The surface we are looking at belongs to a bacterial DNA-binding protein of the MmcQ/YjbR family. Helix, strand and loop residues come together here, setting aromatic rings among lysines and arginines, and a 64-residue minibinder covers them with two helices.

Target sequence: MADADMLRSLALSLEGASEAPHFDRAAFKVRRIFATLAADGLTANFKFAPDEQQFKCEMLPHAFSPVQNAWGRQGWTTAVLSELEEADLRDALETAWRHALPGRRRT

Starting binder: SEEEREAADQATEELLYRVDDVMEELLRLAQAHPPGSGEARGYMARREVAIAVYQVLMDFLTAN

In silico complex, binder last:
């Protein structure tokens, strides 16, 4: 099962990713922040495209839920790390990281 | 309307990304000078203003 140390290790393994403090959270950024880690290390937020958010929340509803405000409508999704297998955490990080890469904008 | 709300939320988050870019650039500029130099402190002070703007925009999304 996943935890904060695993998240940090996997996030920083992604090309171009760095970590910095972001208000009361840790933020992981390549060009845009793609994930944040709560101060208590129990939850993380991921920025997904709307269809990816829907898919993950439907497939792993105990682990993923949309943030319950405008953030969630923009794709921000909360995960309970103790409810994620490593493979699911890796996939979530890679999905969010890919969404944040330059050059994925509309033409 | 829902369409107007979605457009406003998207515009607000896009503005957040732009402010974040400004915050990052100001940090880069500060780090191009000796720590504690007048130049470094000046850039960091401007960055504090950008952080305050960022917080206001975050609060809009959080409250809605």
């Amino acid at each position: 099962m996943a935890d904060a140390d695993m998240l940090r290790s996997l996030a920083l393994s992604l090309e171009g990713a760095s970590e910095a403090p972001h208000f009361d959270r840790a933020a992981f950024k390549v060009r845009r922040i793609f994930a944040t880690l709560a101060a208590d290390g129990l939850t993380a937020n991921f920025k997904f495209a709307p269809d990816e958010q829907q898919f993950k929340c439907e497939m792993l509803p105990h682990a993923f839920s949309p943030v319950q405000n405008a953030w969630g409508r923009q794709g921000w999704t909360t995960a309970v790390l103790s409810e994620l297998e490593e493979a699911d955490l890796r996939d979530a990080l890679e999905t969010a990281w890919r969404h944040a890469l330059p050059g994925r904008r509309r033409t | 309307s829902e369409e107007e709300r979605e457009a406003a939320d998207q515009a607000t988050e896009e503005l957040l990304y732009r402010v974040d870019d400004v915050m990052e650039e100001l940090l880069r500029l500060a780090q191009a000078h000796p720590p504690g130099s007048g130049e470094a402190r000046g850039y960091m002070a401007r960055r504090e203003v950008a952080i305050a703007v960022y917080q206001v925009l975050m609060d809009f999304l959080t409250a809605n």

The binder's first helix runs past the target's Lys29, Arg32, Lys47 and Arg73. Its second lies against the target's His22 and Phe23, and both reach Ala70 and Trp71. All structures and effects on binding here are a prediction model's presumably sensible guesses, and none has been measured. Each round mutates the best binder so far, the incumbent, and is compared with it.

## Round 1: positions 13 and 55

Glu13 to Gln, together with Gln55 to Lys, is predicted to boost binding. On the first helix, position 13 gives up a salt bridge to the target's Lys47 but still rests on Gln74 and hydrogen-bonds to Trp76. On the second, Lys55 lies against the target's Phe23, as the glutamine does. The binder's Tyr17 gains packing against Lys47, and its Tyr54 a hydrogen bond to the target's His22, which may repay the lost bridge. Both mutations carry forward.

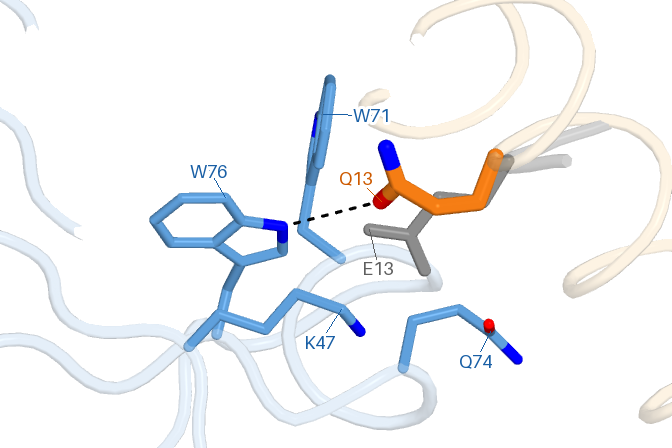
Glu13 to Gln, with the old side chain gray, the new one orange, and the target's Lys47, Trp71, Gln74 and Trp76 blue. Here and below, any dashes link polar atoms that lie close in one sampled model; only those that persist from model to model count as bonds in the text.

## Round 2: positions 5 and 64

Arg5 to Gln and Asn64 to Trp give what is expected to be a far weaker binder. In the incumbent, both positions meet the target's Arg73: Arg5 leans on it despite their like charges, and the terminal Asn64 makes a backbone hydrogen bond. The variant cannot be placed reliably, so we have no new contacts to explain the loss.

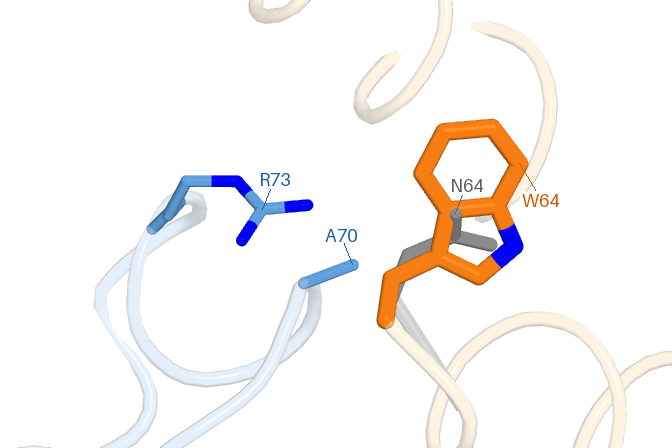
Asn64 to Trp beside the target's Ala70 and Arg73.

## Round 3: positions 5 and 61

With Arg5 to Tyr and Leu61 to Thr, the modelled interface deteriorates sharply. Leu61, late in the second helix, sits against the target's Ala70 and Trp71 and shares a backbone hydrogen bond with Ala70. A small, polar threonine may cover that patch poorly, but the variant's placement is uncertain, and Tyr5 could share the blame.

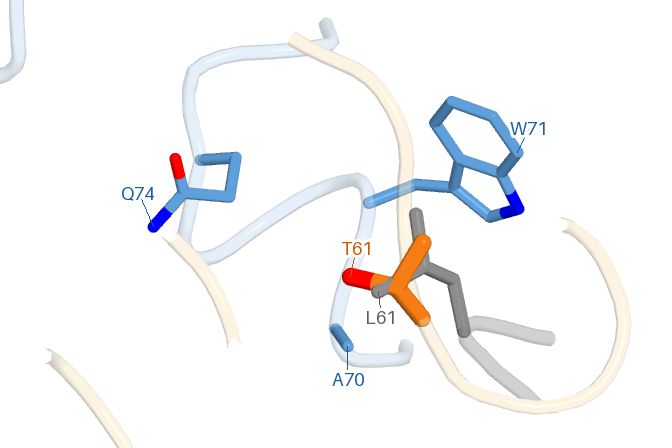
Leu61 to Thr, overlaid on the earlier design's pose, with the target's Ala70, Trp71 and Gln74.

## Round 4: positions 10 and 61

Gln10 to Glu with Leu61 to Ile is predicted to diminish binding. Position 10 only grazes the target's Gln74 either way. Ile61 still meets Ala70 and Trp71 but loses the backbone hydrogen bond, perhaps because it branches so near the main chain. Elsewhere, the binder's Gln13 gains contact with Trp71, while its Asp21 loses a salt bridge to the target's Lys29. The incumbent stays.

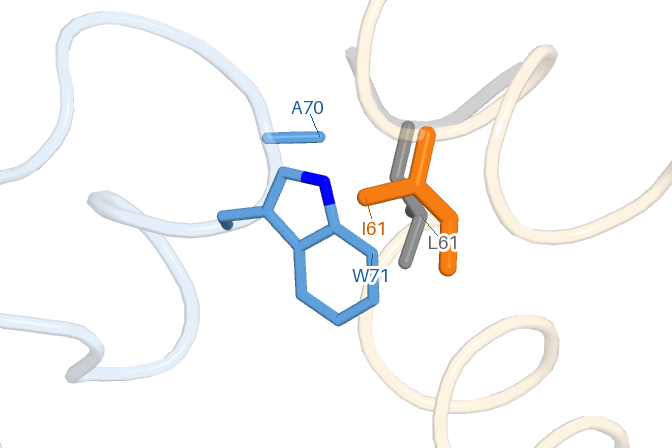
Leu61 to Ile next to the target's Ala70 and Trp71.

## Round 5: positions 13 and 20

With Gln13 to Phe and Asp20 to Glu, the modelled interface improves. Phe13 gives up the hydrogen bond to the target's Trp76 and spreads across Ala70, Trp71 and Gln74, plausibly burying more nonpolar surface. The longer acid at 20 moves its salt bridge from the target's Lys29 to Arg32.

Nearby, the binder's Asp21 also pairs with Arg32 as Glu14 lets go, while Asp9 and Tyr17 lose their packing against the target's Gln74 and Lys47, respectively. We cannot divide the credit, and both mutations join the incumbent.

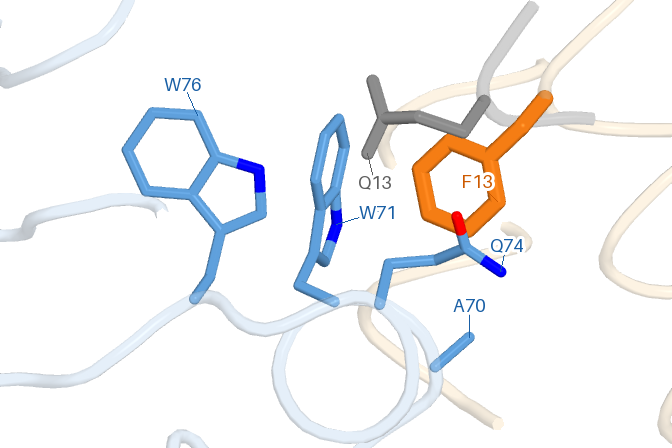
Gln13 to Phe among the target's Ala70, Trp71, Gln74 and Trp76.

## Round 6: positions 16 and 21

Leu16 to Phe plus Asp21 to Pro is predicted to diminish binding greatly. Phe16 keeps the leucine's contact with the target's Trp71, but Pro21 loses the salt bridge to Arg32. The binder's Glu20 loses its bridge too, and Ile51 leaves the target's Phe23. Proline lacks the backbone hydrogen that a helix relies on, so a distorted first helix is a reasonable suspicion.

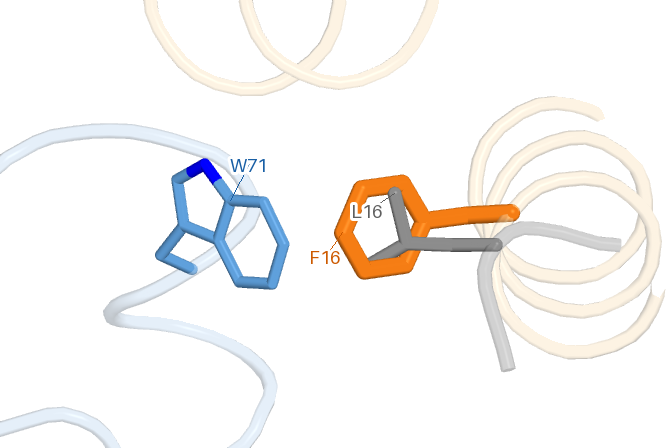
Leu16 to Phe beside the target's Trp71.

## Round 7: positions 58 and 64

The variant with Met58 to Trp and Asn64 to Gln is expected to be a weaker binder. Trp58 touches the target's Phe23 and Trp71, as methionine does, but the binder's Ile51 comes off Phe23, which suggests crowding. Gln64 loses the backbone hydrogen bond to the target's Arg73 and merely brushes the surface. Neither is kept.

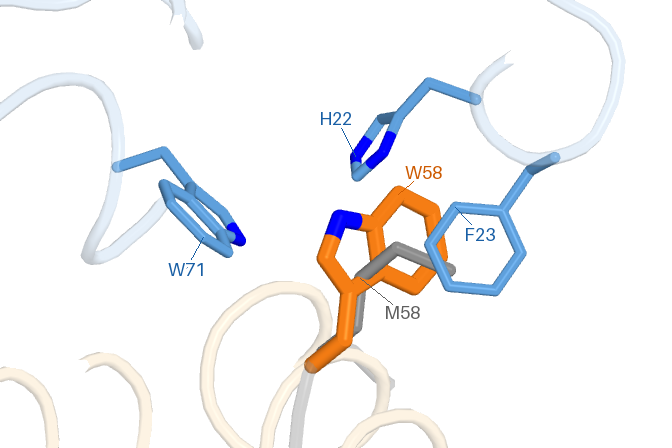
Met58 to Trp with the target's His22, Phe23 and Trp71.

## Round 8: positions 13 and 54

Change Phe13 to Arg and Tyr54 to Arg, and the modelled interface deteriorates badly. No dependable arrangement emerges. The mutations remove one ring from the target's Trp71 region and another from His22 and Phe23. They also bring positive charge to an already basic surface, so lost packing and repulsion could both contribute.

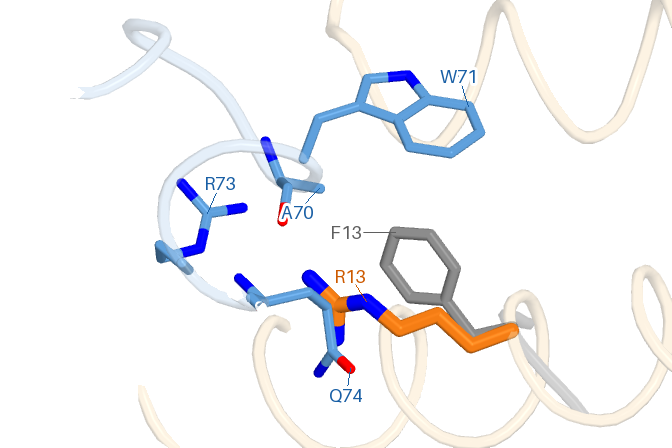
Phe13 to Arg, overlaid on the earlier design's pose, with the target's Ala70, Trp71, Arg73 and Gln74.

## Round 9: positions 55 and 64

Lys55 to Arg with Asn64 to Phe is expected to make a much weaker binder. The incumbent's residues contact the target's Phe23 and Arg73, respectively, but the variant's position is too uncertain to read. Since arginine preserves the charge at 55, we might suspect the aromatic chain end, a feature shared with round 2, though neither round isolates it.

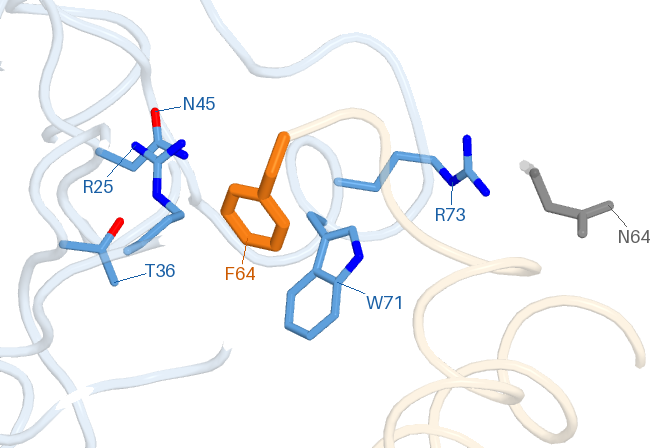
Asn64 to Phe, overlaid on the earlier design's pose, with target residues including Trp71 and Arg73.

## Round 10: positions 58 and 62

Together, Met58 to Tyr and Thr62 to Phe are predicted to diminish binding severely. Tyr58 still reaches the target's Phe23 and Trp71, but a ring here again coincides with the binder's Ile51 leaving Phe23. Phe62 keeps the backbone hydrogen bond to the target's Asn69 but, lacking threonine's hydroxyl, loses the bond to Trp71.

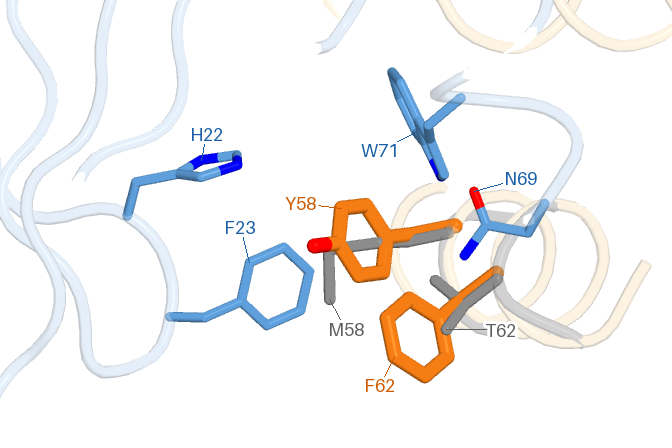
Met58 to Tyr and Thr62 to Phe with the target's His22, Phe23, Asn69 and Trp71.

## Round 11: positions 17 and 61

After Tyr17 to Gln and Leu61 to Phe, the modelled interface deteriorates greatly. Tyr17 offers the target's Arg32 a broad ring that glutamine cannot supply, and phenylalanine may be too bulky for leucine's place against Ala70 and Trp71. Both ideas are tentative, because the variant finds no convincing fit.

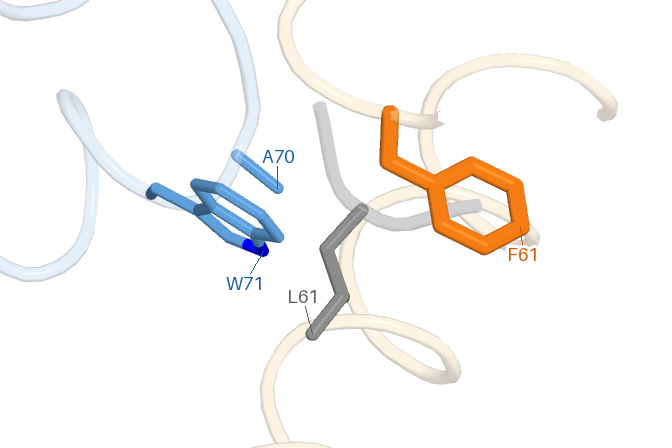
Leu61 to Phe near the target's Ala70 and Trp71.

## Round 12: positions 24 and 54

Glu24 to Gly and Tyr54 to Trp yield what is expected to be a far weaker binder. Gly24 loses only a faint contact with the target's Lys29, though glycine can also loosen a helix. Trp54 holds the target's Phe23 but leaves His22. The binder's Ile51 and Lys55 both come off Phe23, as if displaced by the larger ring, and its Asp21 loses the bridge to Arg32.

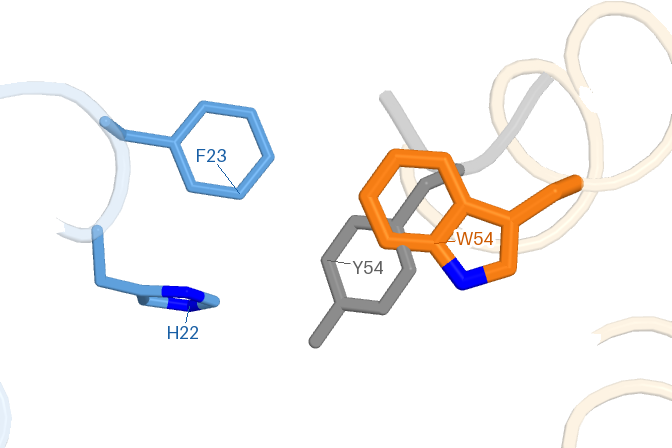
Tyr54 to Trp beside the target's His22 and Phe23.

## Round 13: positions 5 and 9

Arg5 to Ala with Asp9 to Thr leaves predicted binding about the same. Ala5 no longer meets the target's Arg73, removing both packing and a like-charge encounter. Thr9 loses the salt bridge to that arginine, but the binder's Glu6 forms one instead. These changes may simply cancel, and we keep the incumbent from round 5.

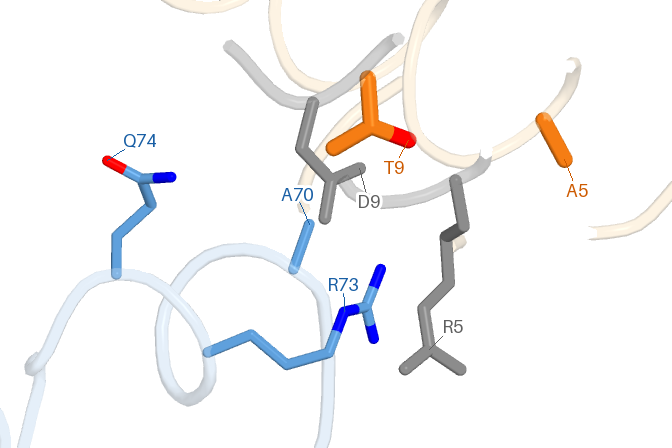
Asp9 to Thr and Arg5 to Ala with the target's Ala70, Arg73 and Gln74.

## Round 14: positions 20 and 58

Glu20 to Tyr with Met58 to Ala is predicted to boost binding. Position 20 trades its salt bridge with the target's Arg32 for a hydrogen bond to Lys29 and packing against Ile33, a mixed job that suits a ring with a hydroxyl. The binder's Asp21 gains a bridge to the target's Arg31.

Ala58 leaves Phe23 and scarcely reaches Trp71. Its small size may ease the fit, or its cost may be outweighed by the tyrosine. Both mutations carry forward.

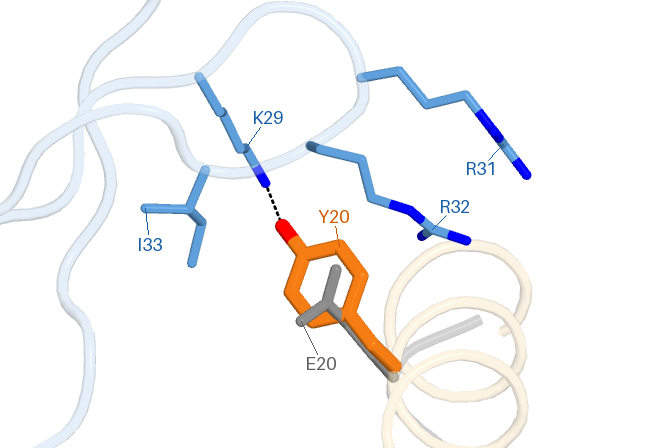
Glu20 to Tyr among the target's Lys29, Arg31, Arg32 and Ile33.

## Round 15: positions 55 and 62

With Lys55 to Arg and Thr62 to His, the modelled interface deteriorates. Arg55 stays against the target's Phe23. His62 keeps the backbone bond to the target's Asn69, but its other hydrogen bond moves from Trp71 to Asn69, while the binder's Ala58 gains a backbone bond to Trp71. These contacts do not clearly explain the decline. The incumbent stands.

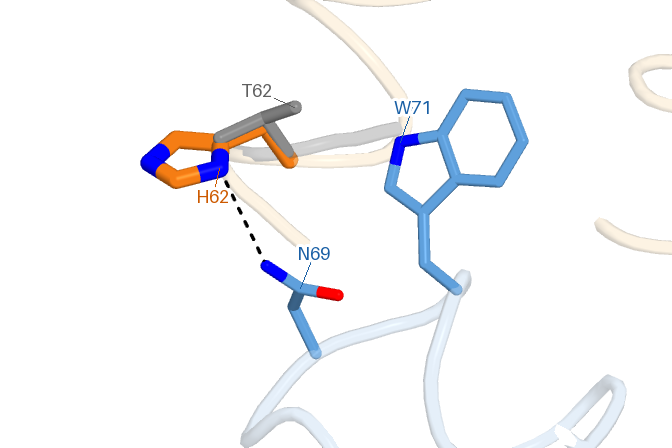
Thr62 to His with the target's Asn69 and Trp71.

## Round 16: positions 61 and 64

Leu61 to Ile and Asn64 to Gln leave the modelled interface about as good as before. Ile61 again keeps its packing and loses the backbone bond to the target's Ala70. This time Gln64 retains the bond to Arg73, and the binder's Ala58 settles against Trp71. The contrast with rounds 4 and 7 suggests that the accompanying residues matter. Neither mutation is adopted.

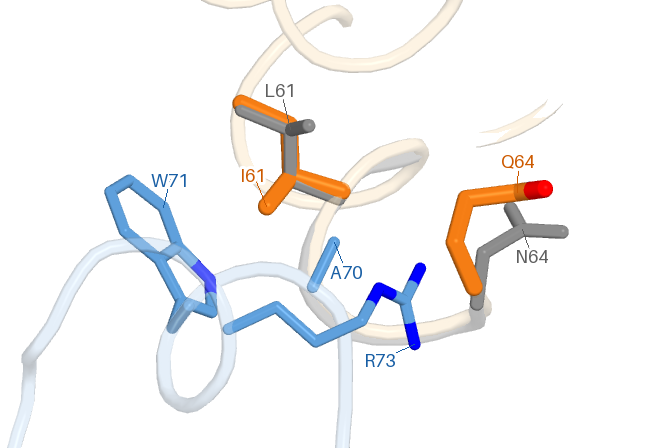
Leu61 to Ile and Asn64 to Gln beside the target's Ala70, Trp71 and Arg73.

## Round 17: positions 21 and 61

Asp21 to Ala with Leu61 to Phe is expected to give a far weaker binder. Alanine cannot make the aspartate's salt bridges to the target's Arg31 and Arg32, and phenylalanine may crowd Ala70 and Trp71. As in round 11, there is no trustworthy placement in which to check this.

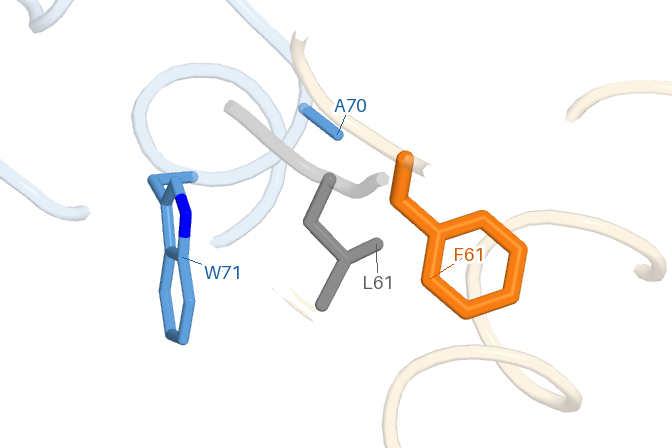
Leu61 to Phe, overlaid on the earlier design's pose, with the target's Ala70 and Trp71.

## What the predictions favor

The best design overall comes from round 14 and is expected to be a far stronger binder than the start, with a confidently modelled interface. Its net mutations are Glu13 to Phe, Asp20 to Tyr, Gln55 to Lys and Met58 to Ala.

Final binder: SEEEREAADQATFELLYRVYDVMEELLRLAQAHPPGSGEARGYMARREVAIAVYKVLADFLTAN

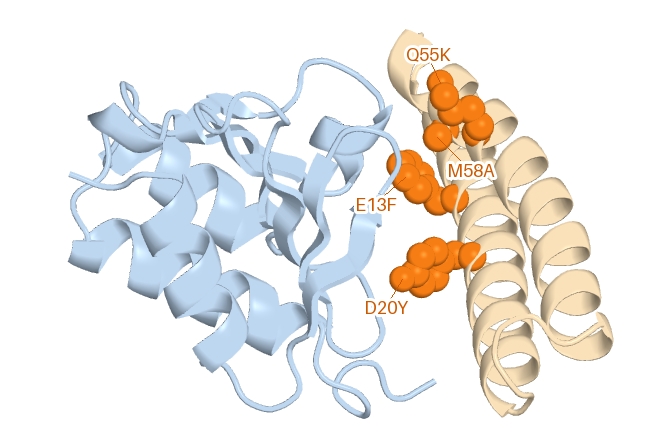
The final complex, with the target pale blue, the binder pale orange, and side chains that differ from the start as orange spheres.

Because the mutations come in pairs, lessons about single positions remain inferences. The predictions favor a binder that covers two aromatic patches. Around the target's Trp71 they favor a ring at 13, leucine-sized side chains at 16 and 61, and a small hydrogen-bonding threonine at 62. Around the target's Phe23 they favor packing from Ile51, Tyr54 and Lys55. Position 58, between the patches, can be small.

Along the basic edge, they favor tyrosine at 20, an acid at 21 for the target's Arg31 and Arg32, and acids within reach of its Lys29 and Arg73. They argue against aromatic rings at 58, 61, 62 and 64, tryptophan at 54, arginines replacing the rings at 13 and 54, and proline or glycine within the first helix.